# Substitutions in an antibody Fv directed at a multi-ubiquitin domain-containing protein

The target was a multi-ubiquitin domain-containing protein from Eubacteriales.

Target sequence: MNNLNNINNNPDLHKKGTIIIVNGRSIETFEKKLTFEQIVQLAFNEYTPSESTVYTVTYSKNEHDKGMLTEGDVITVRKELVFNVTKTSRS

Starting Fv, with heavy (HC) and light (LC) chains each numbered sequentially: VH: DVKLVESGGGLVKLGGSLKLSCAASGFKINFYAMSWVRQTPEKRLELVAVIESVDGDTYYPDTVKGRFTISRDNAQNTLYLQMSSLKSEDTALYYCARENLMIGPPFDYWGQGTTLTVSS VL: DVVMTQTPLSLPVSLGDQASISCRSSQSLLDSNGNTMLHWYLQKPGQSPKLLIYKASIRFSGVPDRFSGSGSGTDFTLKISRVEAEDLGVYFCSQTLGQLTTFGGGTKLEIK

The predicted pose of the binder on its target:
Amino acid sequence: MNNLNNINNNPDLHKKGTIIIVNGRSIETFEKKLTFEQIVQLAFNEYTPSESTVYTVTYSKNEHDKGMLTEGDVITVRKELVFNVTKTSRS
Amino acid sequence: DVKLVESGGGLVKLGGSLKLSCAASGFKINFYAMSWVRQTPEKRLELVAVIESVDGDTYYPDTVKGRFTISRDNAQNTLYLQMSSLKSEDTALYYCARENLMIGPPFDYWGQGTTLTVSS
Amino acid sequence: DVVMTQTPLSLPVSLGDQASISCRSSQSLLDSNGNTMLHWYLQKPGQSPKLLIYKASIRFSGVPDRFSGSGSGTDFTLKISRVEAEDLGVYFCSQTLGQLTTFGGGTKLEIK
């Protein structure tokens, strides 16, 4: 067993910043997980859904791993995660 | 405007119990890690409880573990601290504070605090 | 627990002076991503603490540029280039590398 893995100062046991992309902007987040609603908050600094306001969240982990989030969904934060968030307002 | 307002402080006898509240406005309380931080009569600051945003995991220092419980009501946008088995060293001004783990600034907003006095 | 030690306990100044406040941690505050998890707060008389500087050197929104933070590892400094009356109060450092935040004992900046 390698004793270097047993030192008391293991940085991976503490709060960790991870770089993600939200609407083309790099954001360092310290959350381990993000909800659909939190991602909308990151993108627009608000989350105010209504009959006249609809949010769409898509994500990409790589060229072959893409998807969509809906209200109540949670995603685990990891490096290179990209979000595209849209806000559609109807009068 | 982000606002935090603590309430529920008062005078309590040794071994007693008290529940503090912190009403939040201007943000959704479950989007952030939320904490209780106390300031002793000697003006020292001590974290006493934290609740994480998504999973709601809670953490306590040994000084209060087993005696204090942090909780939240997302529908009322309110943070709580249930305190029991109170000791004289628990006398302090209790703040609630927000930690923005989404973008990194710790304790970016604090309330004005509510005072707990523990007497014999 | 990470112990945070501040010096001096009290720092008397004249308005317009440069002020320097030290904070030392019992272990390195550098995380695996290169962040230095050391933060500074000011508590003005009769007020709650307010964030000044996070990650050792980043000024929080609305904080004047006369405040600067520096240091690495275990030794950190907050400097105020020209003290104004609104800067008086108690300065606290803190760390968030560990699961539980701990604070320094405070440094009172006051008029001579």

All structures and binding effects described here were predicted, and none was measured.

## Step 1. LC Q99Y

LC Gln99, in CDR-L3, only grazed target loop residues Leu13 and His14. Q99Y gave a better predicted binder and became the parent. Tyr99 packed on target Lys15 and Lys32, probably because its ring offered a broad surface for their aliphatic stems.

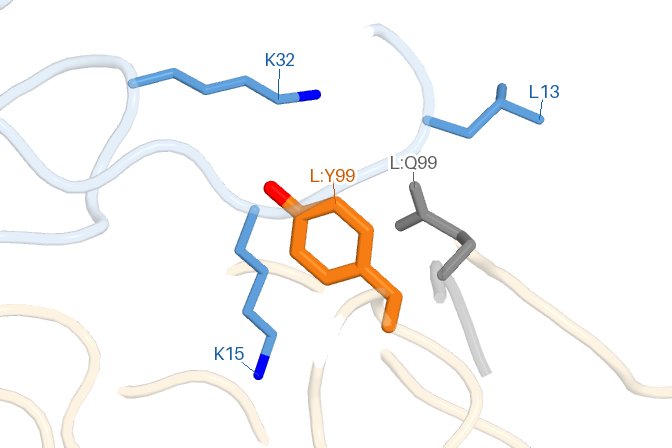
LC Q99Y near target Leu13, Lys15 and Lys32, with the old side chain gray, the new one orange and target residues blue. Throughout, dashed lines are the polar contacts of just the one model drawn; the description keeps to bonds found in a majority of the models.

## Step 2. HC E52T

HC Glu52, in CDR-H2, formed a salt bridge with target Lys32. In silico, E52T lowered affinity sharply. Thr52 merely brushed target Glu31, and the Fv adopted a different pose, suggesting that the charge pair had helped to orient it.

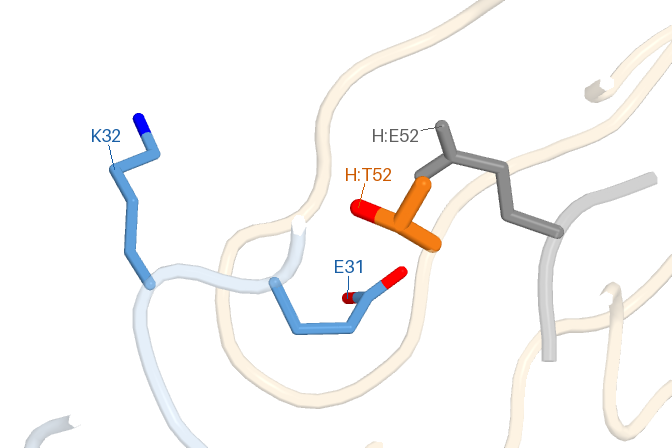
HC E52T with target Glu31 and Lys32.

## Step 3. HC M102L

HC Met102, in CDR-H3, made a backbone hydrogen bond to target Thr29 and packed on Gln38 and Leu42 of the target helix. Predicted affinity after M102L stood below that of the parent. Leu102 packed on target Ile27 and Leu42 but lost the Thr29 and Gln38 contacts. Flexible, unbranched methionine may have fitted better between strand and helix.

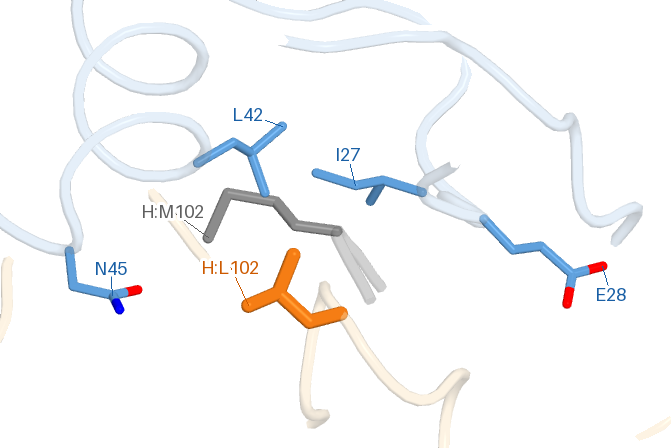
HC M102L near target Ile27, Glu28 and Leu42, with the parent laid onto the new pose.

## Step 4. HC L101A

HC Leu101, in CDR-H3, packed on target Lys15, Phe30 and Glu31, and made backbone hydrogen bonds from target Thr29 to Glu31. The modelled affinity of L101A came out far behind the parent's. No reliable pose emerged. Alanine could offer the same backbone groups, so the missing hydrophobic bulk was the likely cause.

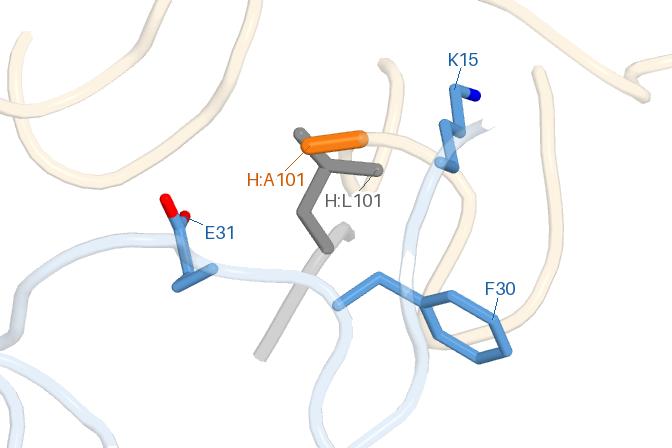
HC L101A laid onto the parent's pose, with target Lys15, Phe30 and Glu31.

## Step 5. HC N30K

HC Asn30, in CDR-H1, lay in marginal contact with target Gln38. N30K yielded a worse predicted binder. Lys30 found no stable partner, and so small a change in contacts did not explain the decline.

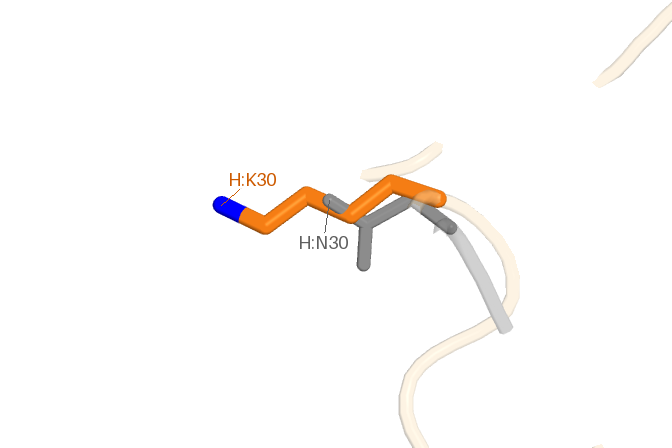
HC N30K, with no target residue close enough to draw.

## Step 6. HC D55G

HC Asp55, in CDR-H2, packed on target strand residue Lys33 and formed a salt bridge with it. In silico, D55G weakened binding markedly. Gly55 made no lasting contact, and the pose shifted, costing HC Leu101 its packing on target Lys15 and its backbone bond with Phe30. A new salt bridge from HC Asp57 to target Lys32 did not compensate, so Asp55 probably anchored the wider interface.

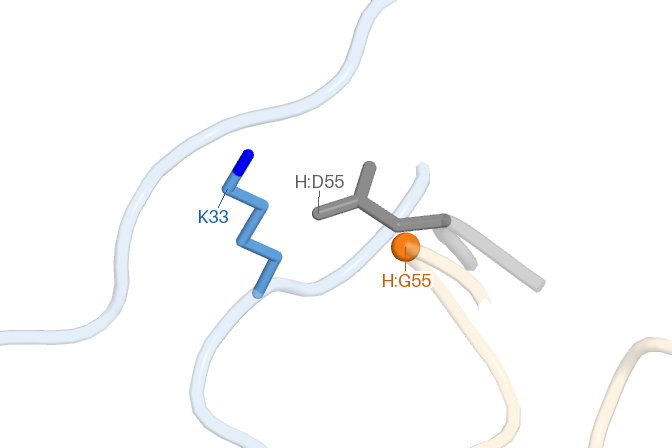
HC D55G with target Lys33.

## Step 7. HC S53T

HC Ser53, in CDR-H2, hydrogen-bonded to target Glu31 and Gln38. Computed affinity after S53T fell below the parent's. Thr53 kept only the Glu31 bond, and neighboring HC Val54 stopped packing on target Thr35. The added methyl group may have crowded this polar site.

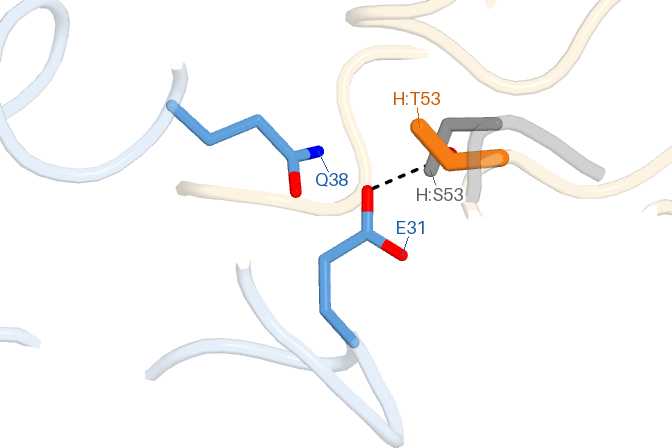
HC S53T with target Glu31 and Gln38.

## Step 8. HC E99R

HC Glu99, in CDR-H3, formed a salt bridge with target Lys15. Set against the parent, E99R came out far behind in predicted affinity. The complex could not be modelled with confidence, plausibly because a bulky positive side chain now faced the lysine.

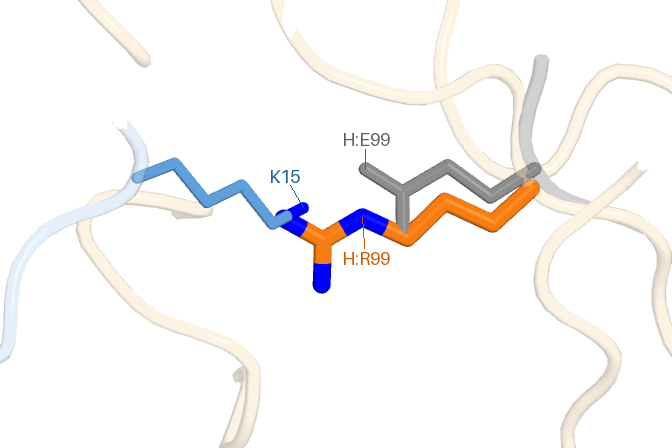
HC E99R laid onto the parent's pose, with target Lys15.

## Step 9. HC Y59N/E99Q/L101F and LC Y99D

HC Tyr59 hydrogen-bonded to target Lys32, while HC Glu99, HC Leu101 and LC Tyr99 converged on target Lys15. Together, the substitutions gave a worse predicted binder. In a shifted pose, HC Phe101 packed on target Glu31, Gln38, Gln41 and Leu42 without leucine's backbone bonds. The other new residues made little or no contact, and the salt bridges of HC Glu52 and Glu99 were lost. Release of both target lysines probably contributed, although no single substitution could be blamed.

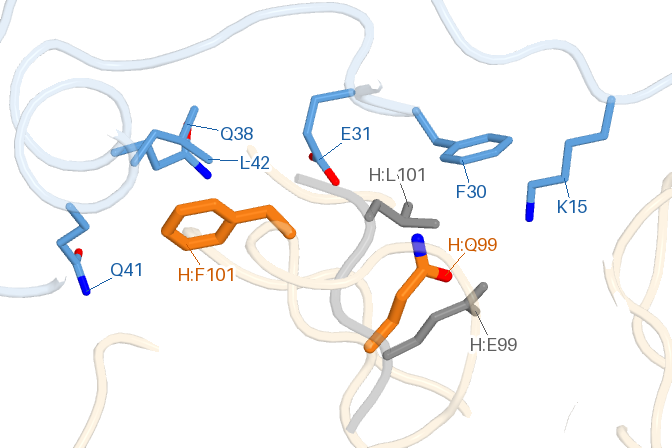
HC L101F/E99Q with target Lys15, Phe30, Glu31, Gln38, Gln41 and Leu42.

## Step 10. HC V54D

HC Val54, in CDR-H2, packed on target strand residues Lys33, Thr35 and Val74. In silico, V54D reduced affinity. Asp54 gained a salt bridge with Lys33 but left Thr35 and Val74, and the pose changed. With HC Asp55 already available to that lysine, nonpolar packing was apparently worth more than added charge.

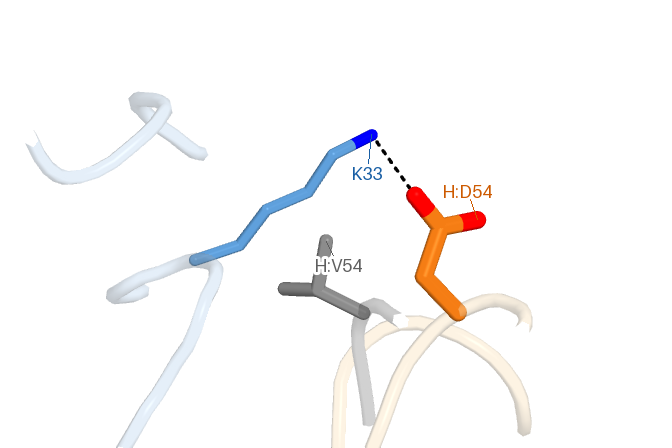
HC V54D with target Lys33, the parent laid onto the new pose.

## Step 11. HC L101T

This step returned to HC Leu101 and its packing on target Lys15, Phe30 and Glu31. Predicted affinity after L101T stood far below that of the parent. As with alanine, no dependable pose was found. Only leucine and phenylalanine had supported one, suggesting a need for a large hydrophobic side chain.

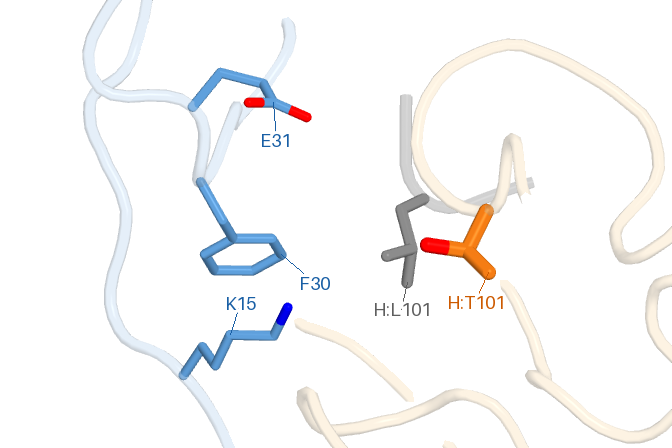
HC L101T with target Lys15, Phe30 and Glu31.

## Step 12. LC G98L

LC Gly98, in CDR-L3, lightly touched target Leu13, His14 and Lys15. The modelled affinity of G98L came out about even with the parent's, and the substitution was not kept. Leu98 packed on His14, and LC Tyr99 gained a backbone bond with Leu13. Lost packing of HC Phe31 on target Gln41 and LC Lys55 on target Phe30 may have offset these gains.

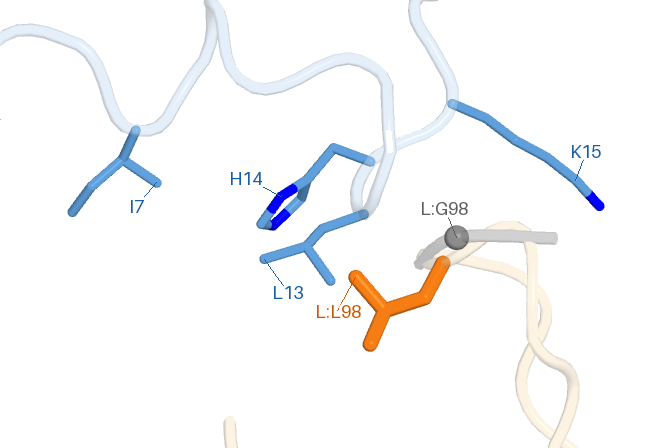
LC G98L with target Ile7, Leu13, His14 and Lys15.

## Step 13. HC F31N/D55Q and LC S28V/G98T

HC Phe31, in CDR-H1, packed on target helix residues Glu37, Gln38 and Gln41, with a backbone hydrogen bond to Gln38. HC Asp55 paired with target Lys33, whereas LC Ser28 and Gly98 made little or no contact. The combination gave a far worse predicted binder. No trustworthy pose remained. Removing helix packing and a salt bridge together was a plausible cause, but the effects were not separable.

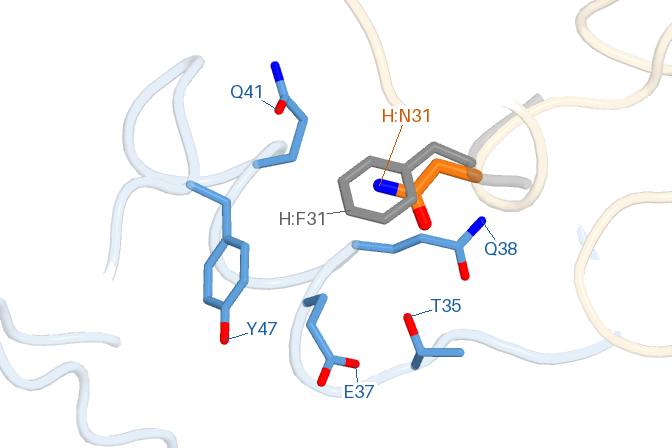
HC F31N laid onto the parent's pose, near target Glu37, Gln38 and Gln41.

## Step 14. HC F31L and LC M37F/F60A/T96S

HC Phe31 lay against the target helix, and LC Met37, in CDR-L1, packed on target Phe30. LC Thr96 skimmed target Lys15, and LC Phe60 had no steady partner. In silico, these substitutions raised affinity, and the variant became the parent.

HC Leu31 retained the Glu37 and Gln38 contacts, though not Gln41, and HC Lys28 gained a salt bridge with target Glu37. LC Phe37 packed on both Lys15 and Phe30, LC Ser96 made a backbone hydrogen bond to Lys15, and LC Ala60 remained out of contact. Closer enclosure of Lys15 may have outweighed a lost salt bridge between LC Lys55 and target Glu28, but credit belonged to the set as a whole.

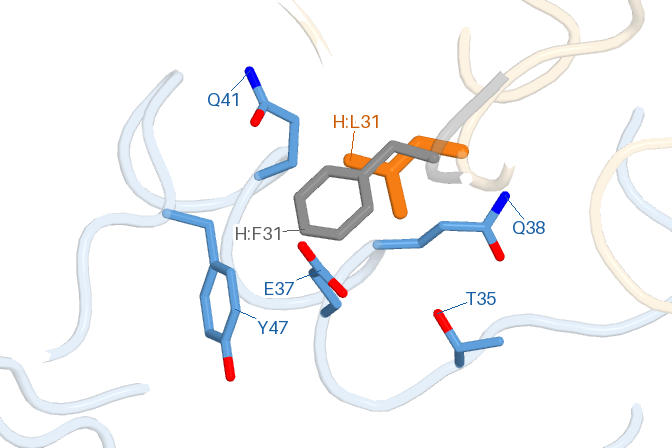
HC F31L near target Glu37, Gln38 and Gln41.

## Step 15. LC S96I

LC Ser96, in CDR-L3, made a backbone hydrogen bond to target Lys15. Computed affinity after S96I stood below the parent's. Ile96 lost that bond and hardly met the lysine, perhaps because a larger side chain displaced the loop.

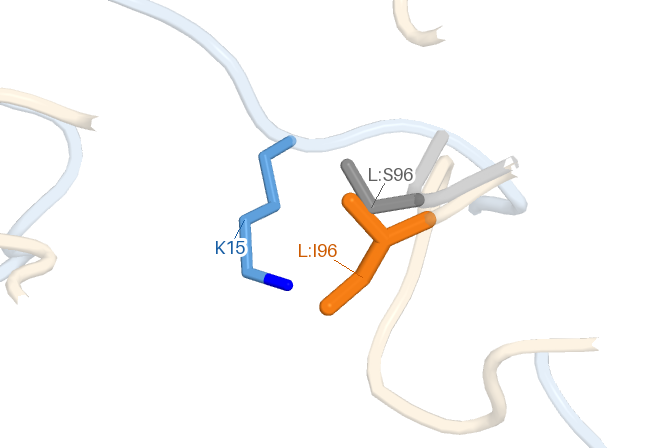
LC S96I with target Lys15.

## Step 16. HC P105I

HC Pro105, in CDR-H3, had no persistent contact with the target. The predicted affinity of P105I came out ahead, making it the new parent. Ile105 likewise made none, so contacts did not explain the gain. An indirect effect on the loop carrying HC Leu101 and Met102 was possible.

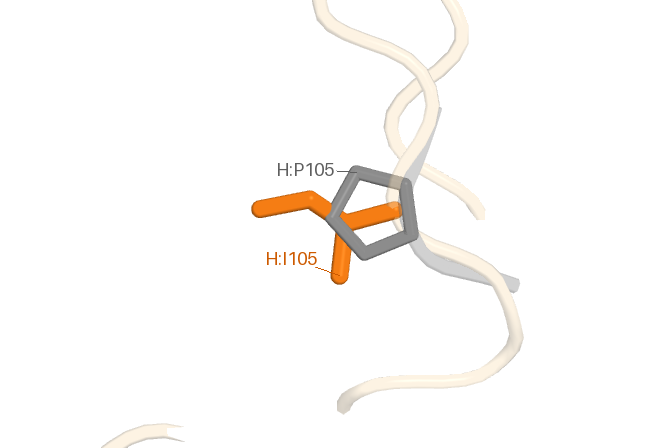
HC P105I, with no target residue close enough to draw.

## Step 17. HC Y59S/I103Y and LC G98Q/L100M

HC Ile103, in CDR-H3, grazed target Ile27, Glu28, Phe30 and Leu42. HC Tyr59 and LC Gly98 made only faint contacts, and LC Leu100 had no steady one. The result was a worse predicted binder. HC Tyr103 packed on target Ile27 and Leu42 and hydrogen-bonded to Asn45 and the Leu42 backbone, while LC Gln98 packed on target His14. However, HC Met102 left target Gln41 and LC Asn35 left target Phe30. The new contacts may have come at the expense of the existing fit, though the responsible substitution was unclear.

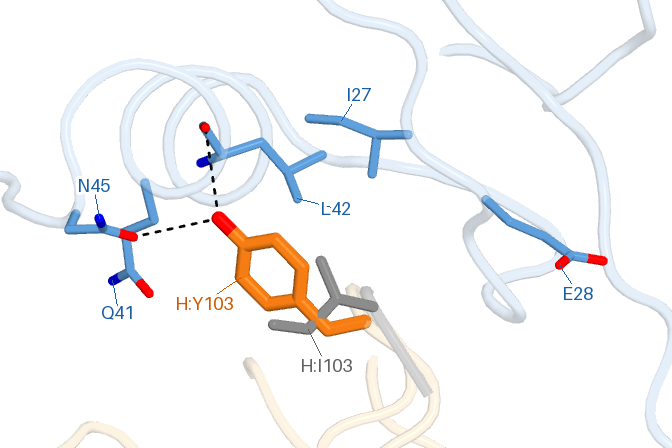
HC I103Y near target Ile27, Leu42 and Asn45.

## Step 18. LC N33L/K55I/S96K/L97Y

LC Asn33 hydrogen-bonded to target Glu28 and the Gly17 backbone, and LC Lys55 packed on target Phe30. LC Ser96 and Leu97 made backbone bonds to target Lys15, with Leu97 also packing on His14. In silico, the combined substitutions lowered affinity. Leu33 packed on target Lys16 and Tyr97 on His14, but Ile55 and Lys96 lost contact. Those hydrogen bonds disappeared, as did the salt bridge from HC Glu99 to Lys15. Lys96 may have repelled the target lysine, although this was not tested alone.

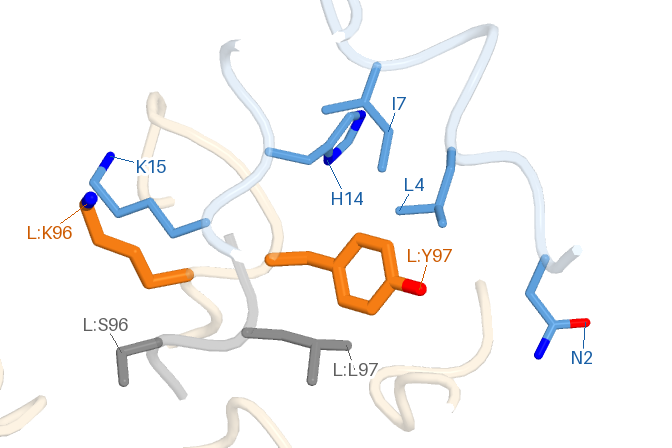
LC S96K/L97Y near target His14 and Lys15.

## The final design and what the target favored

The best design came from step 16 and carried HC F31L/P105I and LC M37F/F60A/T96S/Q99Y. It was predicted to bind far better than the starting Fv, with a confidently modelled interface.

Final Fv: VH: DVKLVESGGGLVKLGGSLKLSCAASGFKINLYAMSWVRQTPEKRLELVAVIESVDGDTYYPDTVKGRFTISRDNAQNTLYLQMSSLKSEDTALYYCARENLMIGIPFDYWGQGTTLTVSS VL: DVVMTQTPLSLPVSLGDQASISCRSSQSLLDSNGNTFLHWYLQKPGQSPKLLIYKASIRASGVPDRFSGSGSGTDFTLKISRVEAEDLGVYFCSQSLGYLTTFGGGTKLEIK

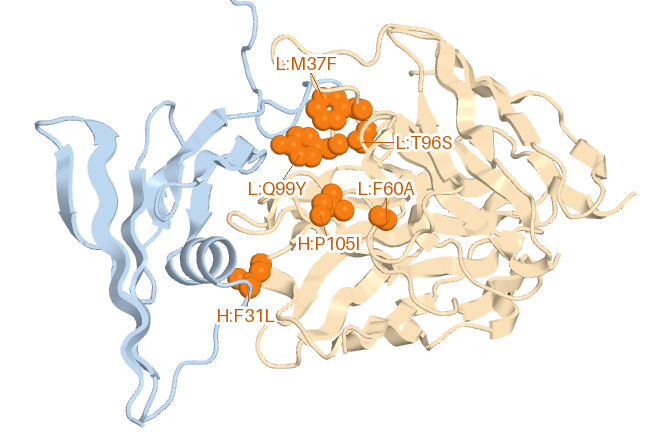
The final complex, with the target pale blue, the Fv pale orange and side chains differing from the start shown as orange spheres.

The predictions favored acidic residues facing the target's lysines: HC Glu99 for Lys15, Glu52 for Lys32 and Asp55 for Lys33. They also favored a hydrophobic CDR-H3 core, with HC Leu101 along target Thr29 to Glu31 and flexible Met102 reaching the helix. In CDR-H2, a small hydroxyl side chain suited position 53 and a nonpolar one position 54. The preferred design set hydrophobic HC Leu31 against the helix and surrounded target Lys15 with aromatic LC Phe37 and Tyr99 and small Ser96. Isoleucine was preferred to proline at HC 105, for reasons unresolved.

The predictions argued most strongly against removing or reversing those acidic charges and against shrinking HC Leu101. They also disfavored branched side chains at HC 53, HC 102 and LC 96, and trading the packing of HC Val54 for charge. Added contacts alone did not ensure higher predicted affinity.